# Side-chain requirements of a nanobody against an Enterococcus YdhG-like protein

A lysine flanked by glycine and serine marks one loop of the site studied here, on a YdhG-like domain-containing protein from Enterococcus. Nearby strands add aromatic and aliphatic side chains, and the binder is a 120-residue nanobody. Every structure and outcome described below is computed, and none is measured.

Target sequence: MDSLYHELTQIIEEELQEKGQVYTIGKFTGLGWLFPAEVAGVPKVSLKQYEKTVNLYFFPKENGEPLFPKYESVFKKSNMGKSCLRLKNLNAEKIAAIRALLKKV

Starting nanobody: DVQLVESGGGLVQPGGSLRLSCAASGDIYDALDMGWYRQAPGKQRELVATITVDGIIYYADSVKGRFTISRDNAKNTVYLQMNSLRPEDTAVYYCNALIFLRDPDMGEYWGQGTLVTVSS

Here is the predicted structure of the unmutated complex.
């Protein structure tokens, strides 16, 4: 079941006010948003379904500083990469954090 | 993790040429996008050129026709051939890459920079 993927897609589209587009670059295929005109084929936000997780890829910053470290209490550190949230479920706290992070992409 | 190491900077006269290289090393599944930015003293960092793993290229207007970006995907290495250099090209040149890691994560990485000085 991929209801998590569809729920995350809806959240992203609401916050970014655009529909995602399936894209492929090299060995990566995913759903992408905010394709910059000057860097062809590389969007700022990507979503990809994996076997056990849905992974959200983005680089939220505030005043030039990465924001992910501030959210370790919301997302377990083992589910956070440098630019990736590895999600198995959502709750209200995680959704609020994702919406806040999406405003800072 | 990933490191980007630039080389090839130096001092050159106006009208001269330099070739920059940047090699990415580490746990790389795919180097999705690689490119060059530059920063002159007192100025903002600006995009120079990018090239995707699929060969899609972008150039800033200020370098079109003079600079050529290329890459060797097997070596995860990007090159910038800089011809017809001008004093205005004087800057620290930074390699930038968007890397997909084997432990599935995506990261943006920067090199430490290589100085290009174009002067008589």
């Amino acid at each position: 079941m991929d209801s998590l993927y569809h729920e995350l897609t809806q959240i992203i589209e609401e916050e970014l006010q655009e529909k995602g587009q399936v894209y492929t670059i090299g060995k990566f295929t995913g759903l992408g948003w905010l394709f910059p005109a000057e860097v062809a084929g590389v969007p700022k936000v990507s979503l990809k379904q994996y076997e056990k997780t849905v992974n959200l890829y983005f680089f939220p910053k505030e005043n030039g500083e990465p924001l992910f470290p501030k959210y370790e209490s919301v997302f377990k550190k083992s589910n956070m990469g440098k630019s990736c949230l590895r999600l198995k479920n959502l709750n209200a706290e995680k959704i609020a954090a994702i919406r806040a992070l999406l405003k800072k992409v | 993790d990933v490191q980007l190491v630039e080389s090839g900077g130096g001092l050159v006269q106006p009208g001269g040429s330099l070739r920059l290289s940047c090699a990415a090393s580490g746990d790389i599944y795919d180097a999705l996008d690689m490119g060059w930015y530059r920063q002159a003293p007192g100025k903002q960092r600006e995009l120079v050129a990018t090239i995707t793993v699929d060969g899609i290229i972008y150039y800033a207007d200020s370098v079109k026709g003079r600079f050529t970006i290329s890459r060797d995907n097997a070596k995860n290495t990007v090159y910038l051939q800089m011809n017809s250099l001008r004093p205005e090209d004087t800057a620290v040149y930074y390699c930038n890459a968007l890397i997909f890691l084997r432990d599935p994560d995506m990261g943006e990485y920067w090199g430490q920079g290589t100085l290009v000085t174009v002067s008589s």

Residues are numbered sequentially along each chain, not by an antibody scheme. Initially, the nanobody's CDR1 and CDR2 meet the target's I25–K27 stretch and E38–V42 loop. CDR3 lies against target F28, Y50, Y57 and F59 and the G81–S83 loop, which carries that lysine, K82. Each variant mutates the running best, beginning with the starting design, and is ranked against it.

## 1. T52→W and P104→W

With T52→W in CDR2 and P104→W in CDR3, the variant ranks worse. T52 originally packs against target I25, and P104 against target Y50. Two bulky indoles may be hard to accommodate, but the variant has no reliable pose to show this.

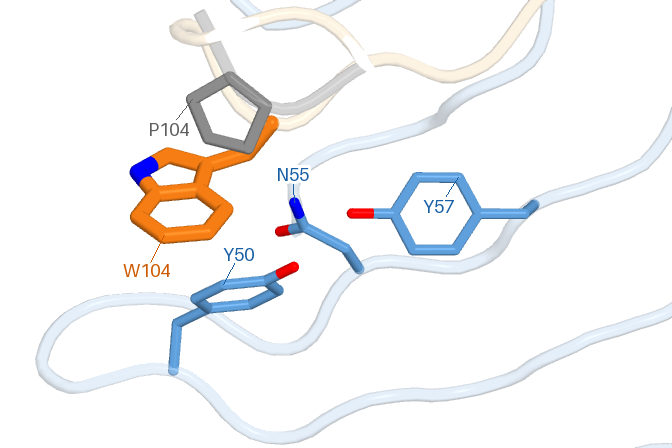
P104→W beside target Y50, N55 and Y57, with the old side chain gray, the new one orange and target residues blue. In every panel, a dashed line is a polar contact in that particular model; only those that persist from model to model count as bonds in the text.

## 2. Y29→W and I56→P

Pairing Y29→W in CDR1 with I56→P in CDR2 ranks far worse. The starting Y29 rests on target K27 and hydrogen-bonds to it through its own backbone, while I56 touches target A40. Proline could distort CDR2, or tryptophan crowd the lysine, though the variant's placement is uncertain.

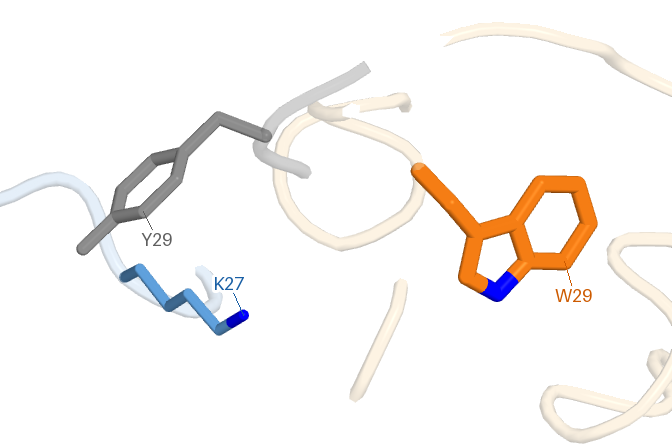
Y29→W near target K27, with the variant laid onto the earlier pose.

## 3. M106→L and G107→Q

The adjacent CDR3 mutations M106→L and G107→Q rank worse. M106 lies against target F28 and Y57, with its backbone bonded to target S83, whereas G107 only grazes that serine and target F59. No dependable pose emerges, but methionine's flexible chain or glycine's conformational freedom may be missed.

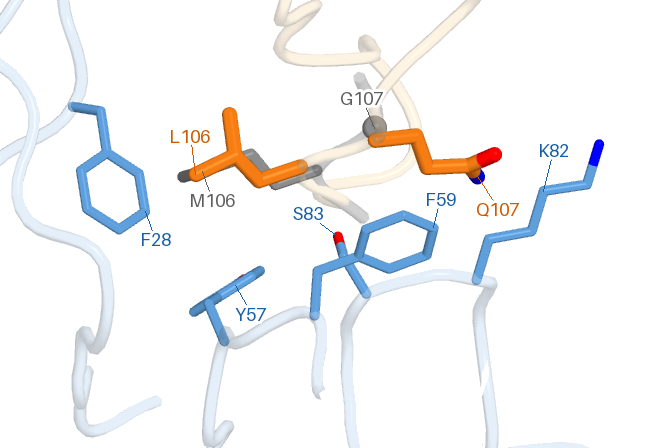
M106→L and G107→Q among target F28, Y57, F59, K82 and S83.

## 4. Y29→D and Y109→H

Replacing two tyrosines, by Y29→D in CDR1 and Y109→H in CDR3, ranks far worse. Each starts beside a target lysine, Y29 packing against K27 and Y109 hydrogen-bonding to K82. The shorter replacements may match those long side chains poorly, although their contacts cannot be established.

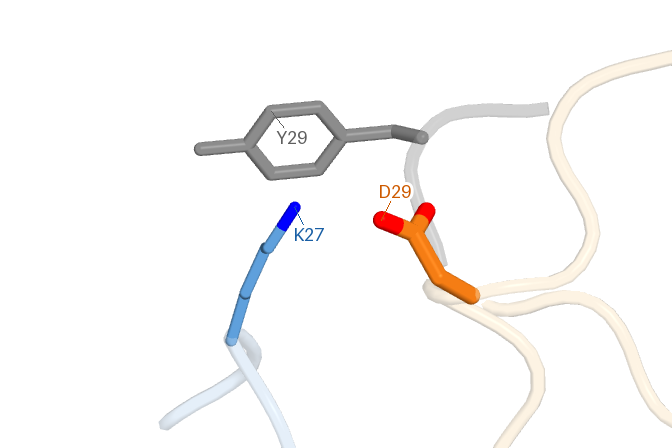
Y29→D near target K27, superposed on the earlier pose.

## 5. G107→A and Y109→G

The variant carrying G107→A and Y109→G, both in CDR3, ranks far worse. Glycine removes the side chain that bonds to target K82, while alanine restricts the backbone near target F59 and S83. Either could unsettle the loop, and the complex is not modelled with confidence.

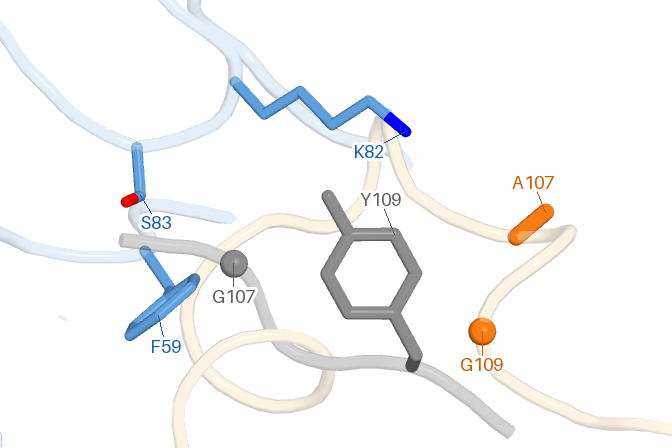
G107→A and Y109→G near target F59, K82 and S83, overlaid on the earlier pose.

## 6. L32→R and D103→Q

L32→R in CDR1 and D103→Q in CDR3 together rank far worse. L32 makes a nonpolar contact with target I25, a plausibly poor neighbour for a charged group. D103 only brushes target R86, though glutamine gives up any attraction between their charges. Without a trustworthy pose, neither explanation can be checked.

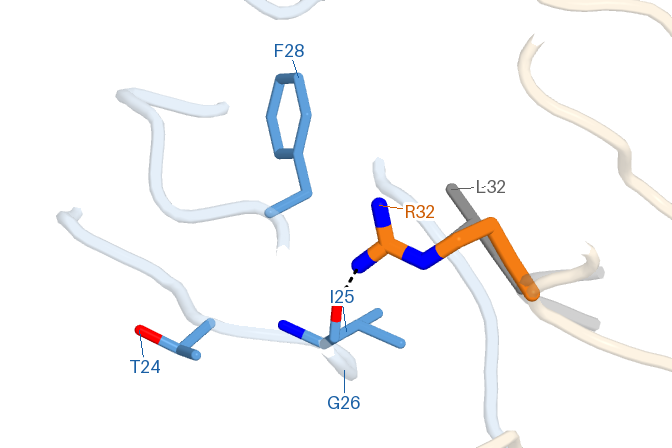
L32→R beside target T24, I25, G26 and F28.

## 7. D105→Y and Y109→W

Enlarging two CDR3 residues through D105→Y and Y109→W ranks far worse. D105 sits against target G81 and hydrogen-bonds to the backbone of target K82, which Y109 also engages. Neither original polar group survives, which may explain why the variant finds no convincing position.

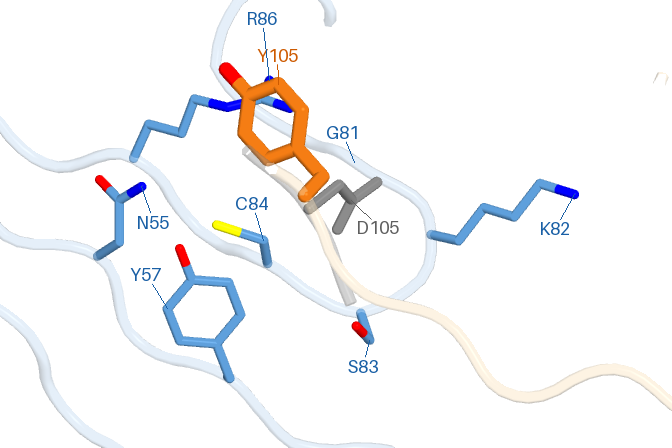
D105→Y near target Y57, G81–C84 and R86, laid onto the earlier pose.

## 8. D105→I and E108→Q

A far worse ranking follows D105→I and E108→Q in CDR3. Isoleucine cannot reproduce the aspartate's hydrogen bond to the target's K82 backbone, and E108, which lies on target F59, loses its charge. Removing acids near a lysine could be costly, but the new pose is unresolved. The starting design remains the running best.

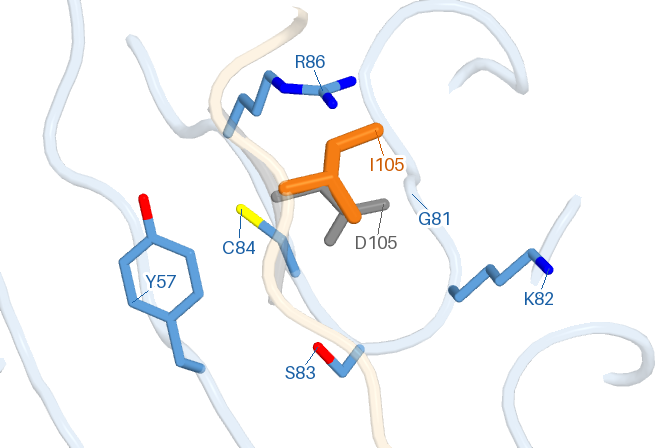
D105→I near target Y57, G81–C84 and R86, superposed on the earlier pose.

## 9. A31→V and P104→R

With A31→V in CDR1 and P104→R in CDR3, the variant ranks far better and becomes the running best. Position 31 has no persistent target contact before or after. R104 keeps the packing against target Y50 and adds a hydrogen bond from its backbone to target Y57. Unlike proline, arginine has a backbone NH to donate, which may help seat the loop.

The backbones of nanobody D103 and E108 now bond to target R86 and K82, respectively, and nanobody T52 reaches target A40. In exchange, Y29 loses its backbone bond to target K27, L98 leaves target F59, and F100 leaves target Y57. The contacts point toward position 104, but an indirect contribution from V31 cannot be excluded.

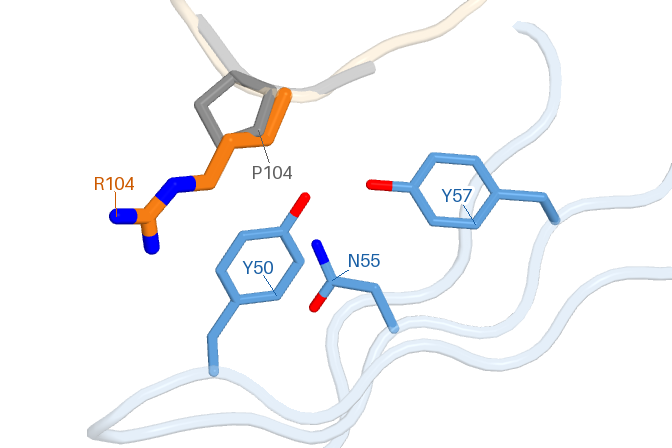
P104→R beside target Y50, N55 and Y57.

## 10. Y58→R and D103→Q

Adding Y58→R in CDR2 and D103→Q in CDR3 ranks worse. Y58 rests on target V39 in the running best, whereas arginine finds no steady partner. Q103 preserves the backbone bond to target R86, but nanobody E108 loses its bond to target K82. Lost ring packing and lost negative charge are both plausible causes.

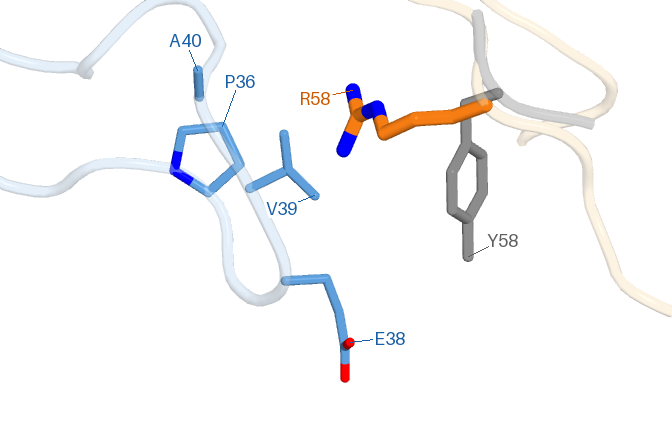
Y58→R near target P36, E38, V39 and A40.

## 11. V53→H and M106→Y

The combination of V53→H in CDR2 and M106→Y in CDR3 ranks far worse. H53 contacts target G26 instead of I25, and neighbouring D54 loses its bond to the G26 backbone. Y106 retains target Y57 and S83 but exchanges F28 for V42. Although nanobody D105 gains a bond to target S83, the rings appear to displace useful contacts.

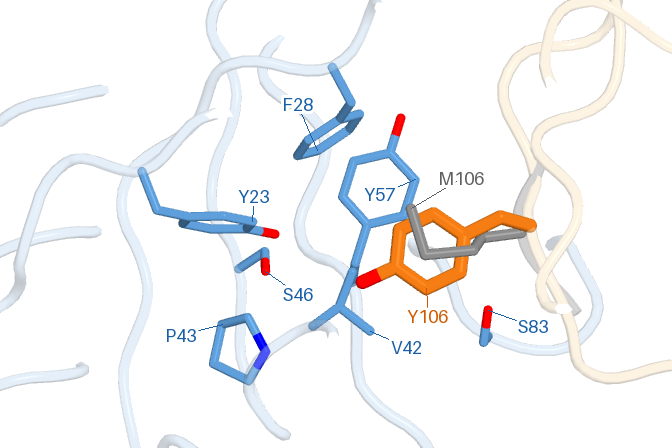
M106→Y among target F28, V42, Y57 and S83.

## 12. Y29→H and R104→K

Y29→H in CDR1, accompanied by R104→K in CDR3, ranks worse. K104 reproduces arginine's packing on target Y50 and its backbone bond to target Y57. H29, however, loses steady contact with target K27, and nanobody D30 stops packing there too. This suggests a cost in CDR1, without establishing that lysine equals arginine.

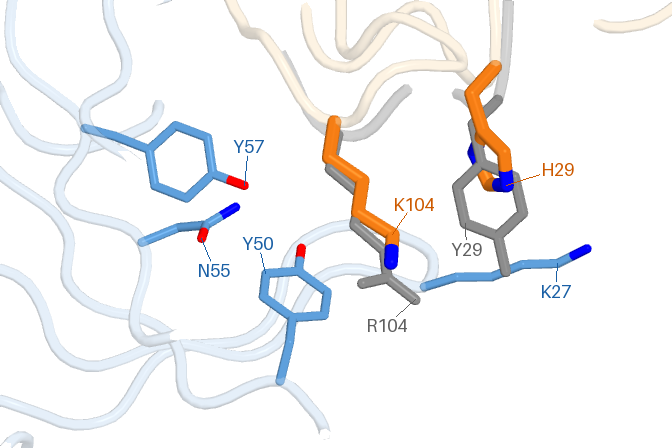
R104→K and Y29→H with target K27, Y50, N55 and Y57.

## 13. D105→L and G107→D

Mutating CDR3 by D105→L and G107→D ranks far worse. In the running best, D105 bonds to the backbone of target K82 and S83, which G107 merely skirts. Leucine's side chain cannot accept hydrogen bonds, and an aspartate two positions along apparently does not compensate. No credible pose is obtained.

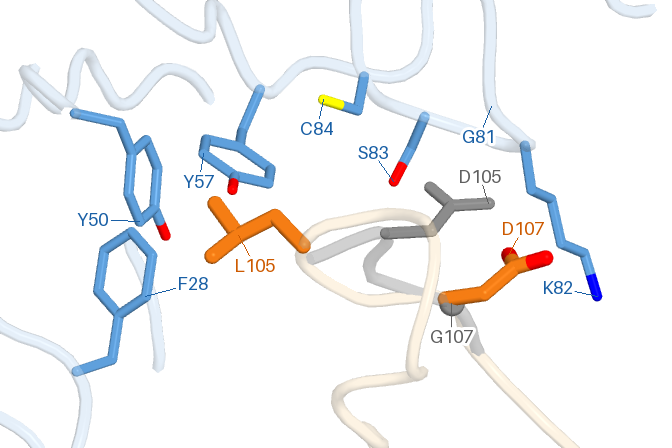
D105→L and G107→D near target Y57 and G81–C84, overlaid on the earlier pose.

## 14. Y58→L and F100→E

The variant with Y58→L in CDR2 and F100→E in CDR3 ranks worse. L58 packs against target E38 in place of V39. F100 meets target F28 ring to ring, while glutamate makes only glancing contact with F28 and Y50. A carboxylate probably suits this aromatic surface poorly, though the leucine may also contribute.

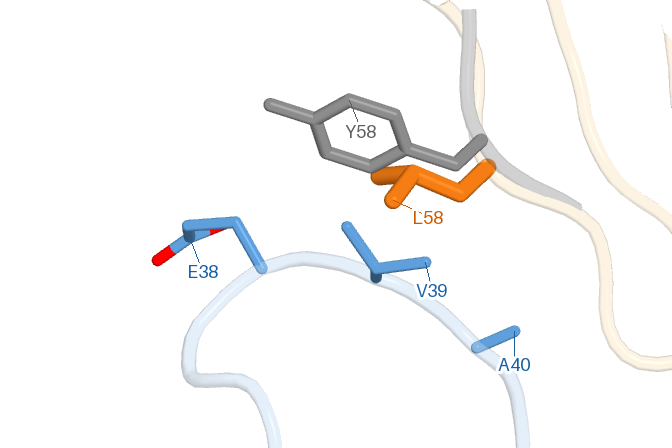
Y58→L beside target E38, V39 and A40.

## 15. Y29→F and D30→N

Two conservative CDR1 mutations, Y29→F and D30→N, rank far worse. F29 still packs against target K27, but N30 loses both the aspartate's packing there and its hydrogen bond to the K27 backbone. Farther away, nanobody M106 leaves target F28, and E108 loses its bond to target K82. The carboxylate seems the likelier loss, although it is not tested alone.

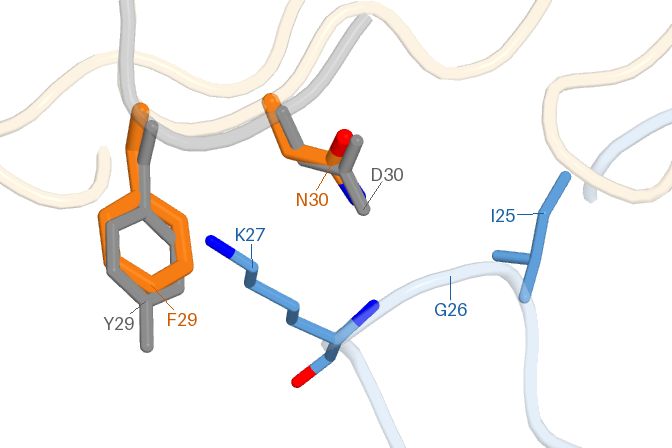
D30→N and Y29→F beside target I25, G26 and K27.

## 16. Y29→D and D54→I

Y29→D in CDR1, this time with D54→I in CDR2, ranks far worse. D29 trades tyrosine's packing for a salt bridge and a backbone hydrogen bond with target K27. I54 loses the aspartate's bond to the target's G26 backbone and makes no lasting contact. A new salt bridge thus does not guarantee a better design, and either mutation could be responsible.

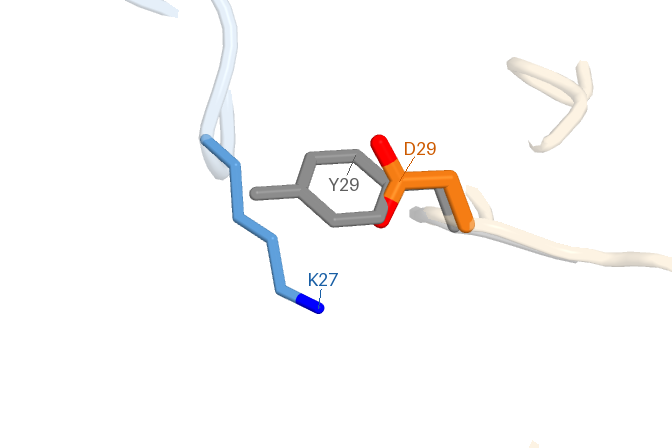
Y29→D beside target K27.

## 17. D33→N and I99→V

With D33→N in CDR1 and I99→V in CDR3, the variant ranks better and becomes the running best. D33 only grazes target A40 and G41 in the preceding design, whereas N33 packs against target V42. A neutral amide may be easier to bury beside this nonpolar residue. Position 99 has no steady target contact in either form, so the contacts cannot explain any effect it has.

The surroundings also shift. Framework L47 packs against target E38, CDR2 T50 bonds to the E38 backbone, and framework D1 forms a salt bridge with target K82. Meanwhile, nanobody T52 and I56 release target A40, and L98 releases target V42.

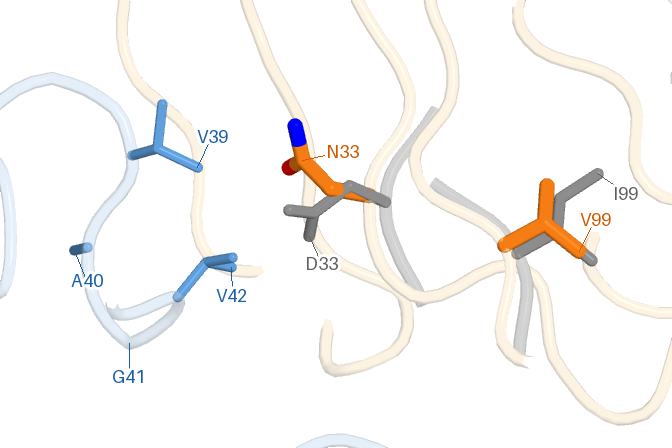
D33→N and I99→V with target V39, A40, G41 and V42.

## What the predictions favor

The best design overall carries A31→V, D33→N, I99→V and P104→R. It ranks far better than the start and has a confidently predicted interface.

Final nanobody: DVQLVESGGGLVQPGGSLRLSCAASGDIYDVLNMGWYRQAPGKQRELVATITVDGIIYYADSVKGRFTISRDNAKNTVYLQMNSLRPEDTAVYYCNALVFLRDRDMGEYWGQGTLVTVSS

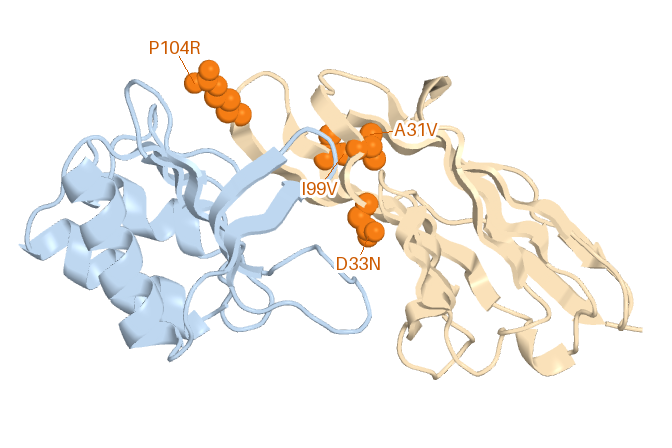
The final complex, with the target pale blue, the nanobody pale orange and side chains that differ from the start as orange spheres.

Because mutations come in pairs, individual preferences remain inferences. The predictions favor small acidic side chains against the target's loop backbone: nanobody D30 at K27, D54 at G26, and D105 at K82 and S83. Every variant replacing one of these ranks far worse. Nanobody D103 and D1 add salt bridges to target R86 and K82.

The target's aromatic surface appears to want F100 against F28, a flexible M106 against F28 and Y57, and an arginine at 104 that lies on Y50 while its backbone bonds to Y57. Target I25 is served by the nanobody's L32, T52 and V53, and target V42 by neutral N33. Tyrosines at nanobody positions 29, 58 and 109 pack against target K27, E38 and K82, respectively, and no variant replacing them ranks better.

The changes to avoid, on these predictions, are removing the backbone-binding aspartates, putting charge or large rings against target I25, putting an acid against target F28, and adding a side chain at the nanobody's G107.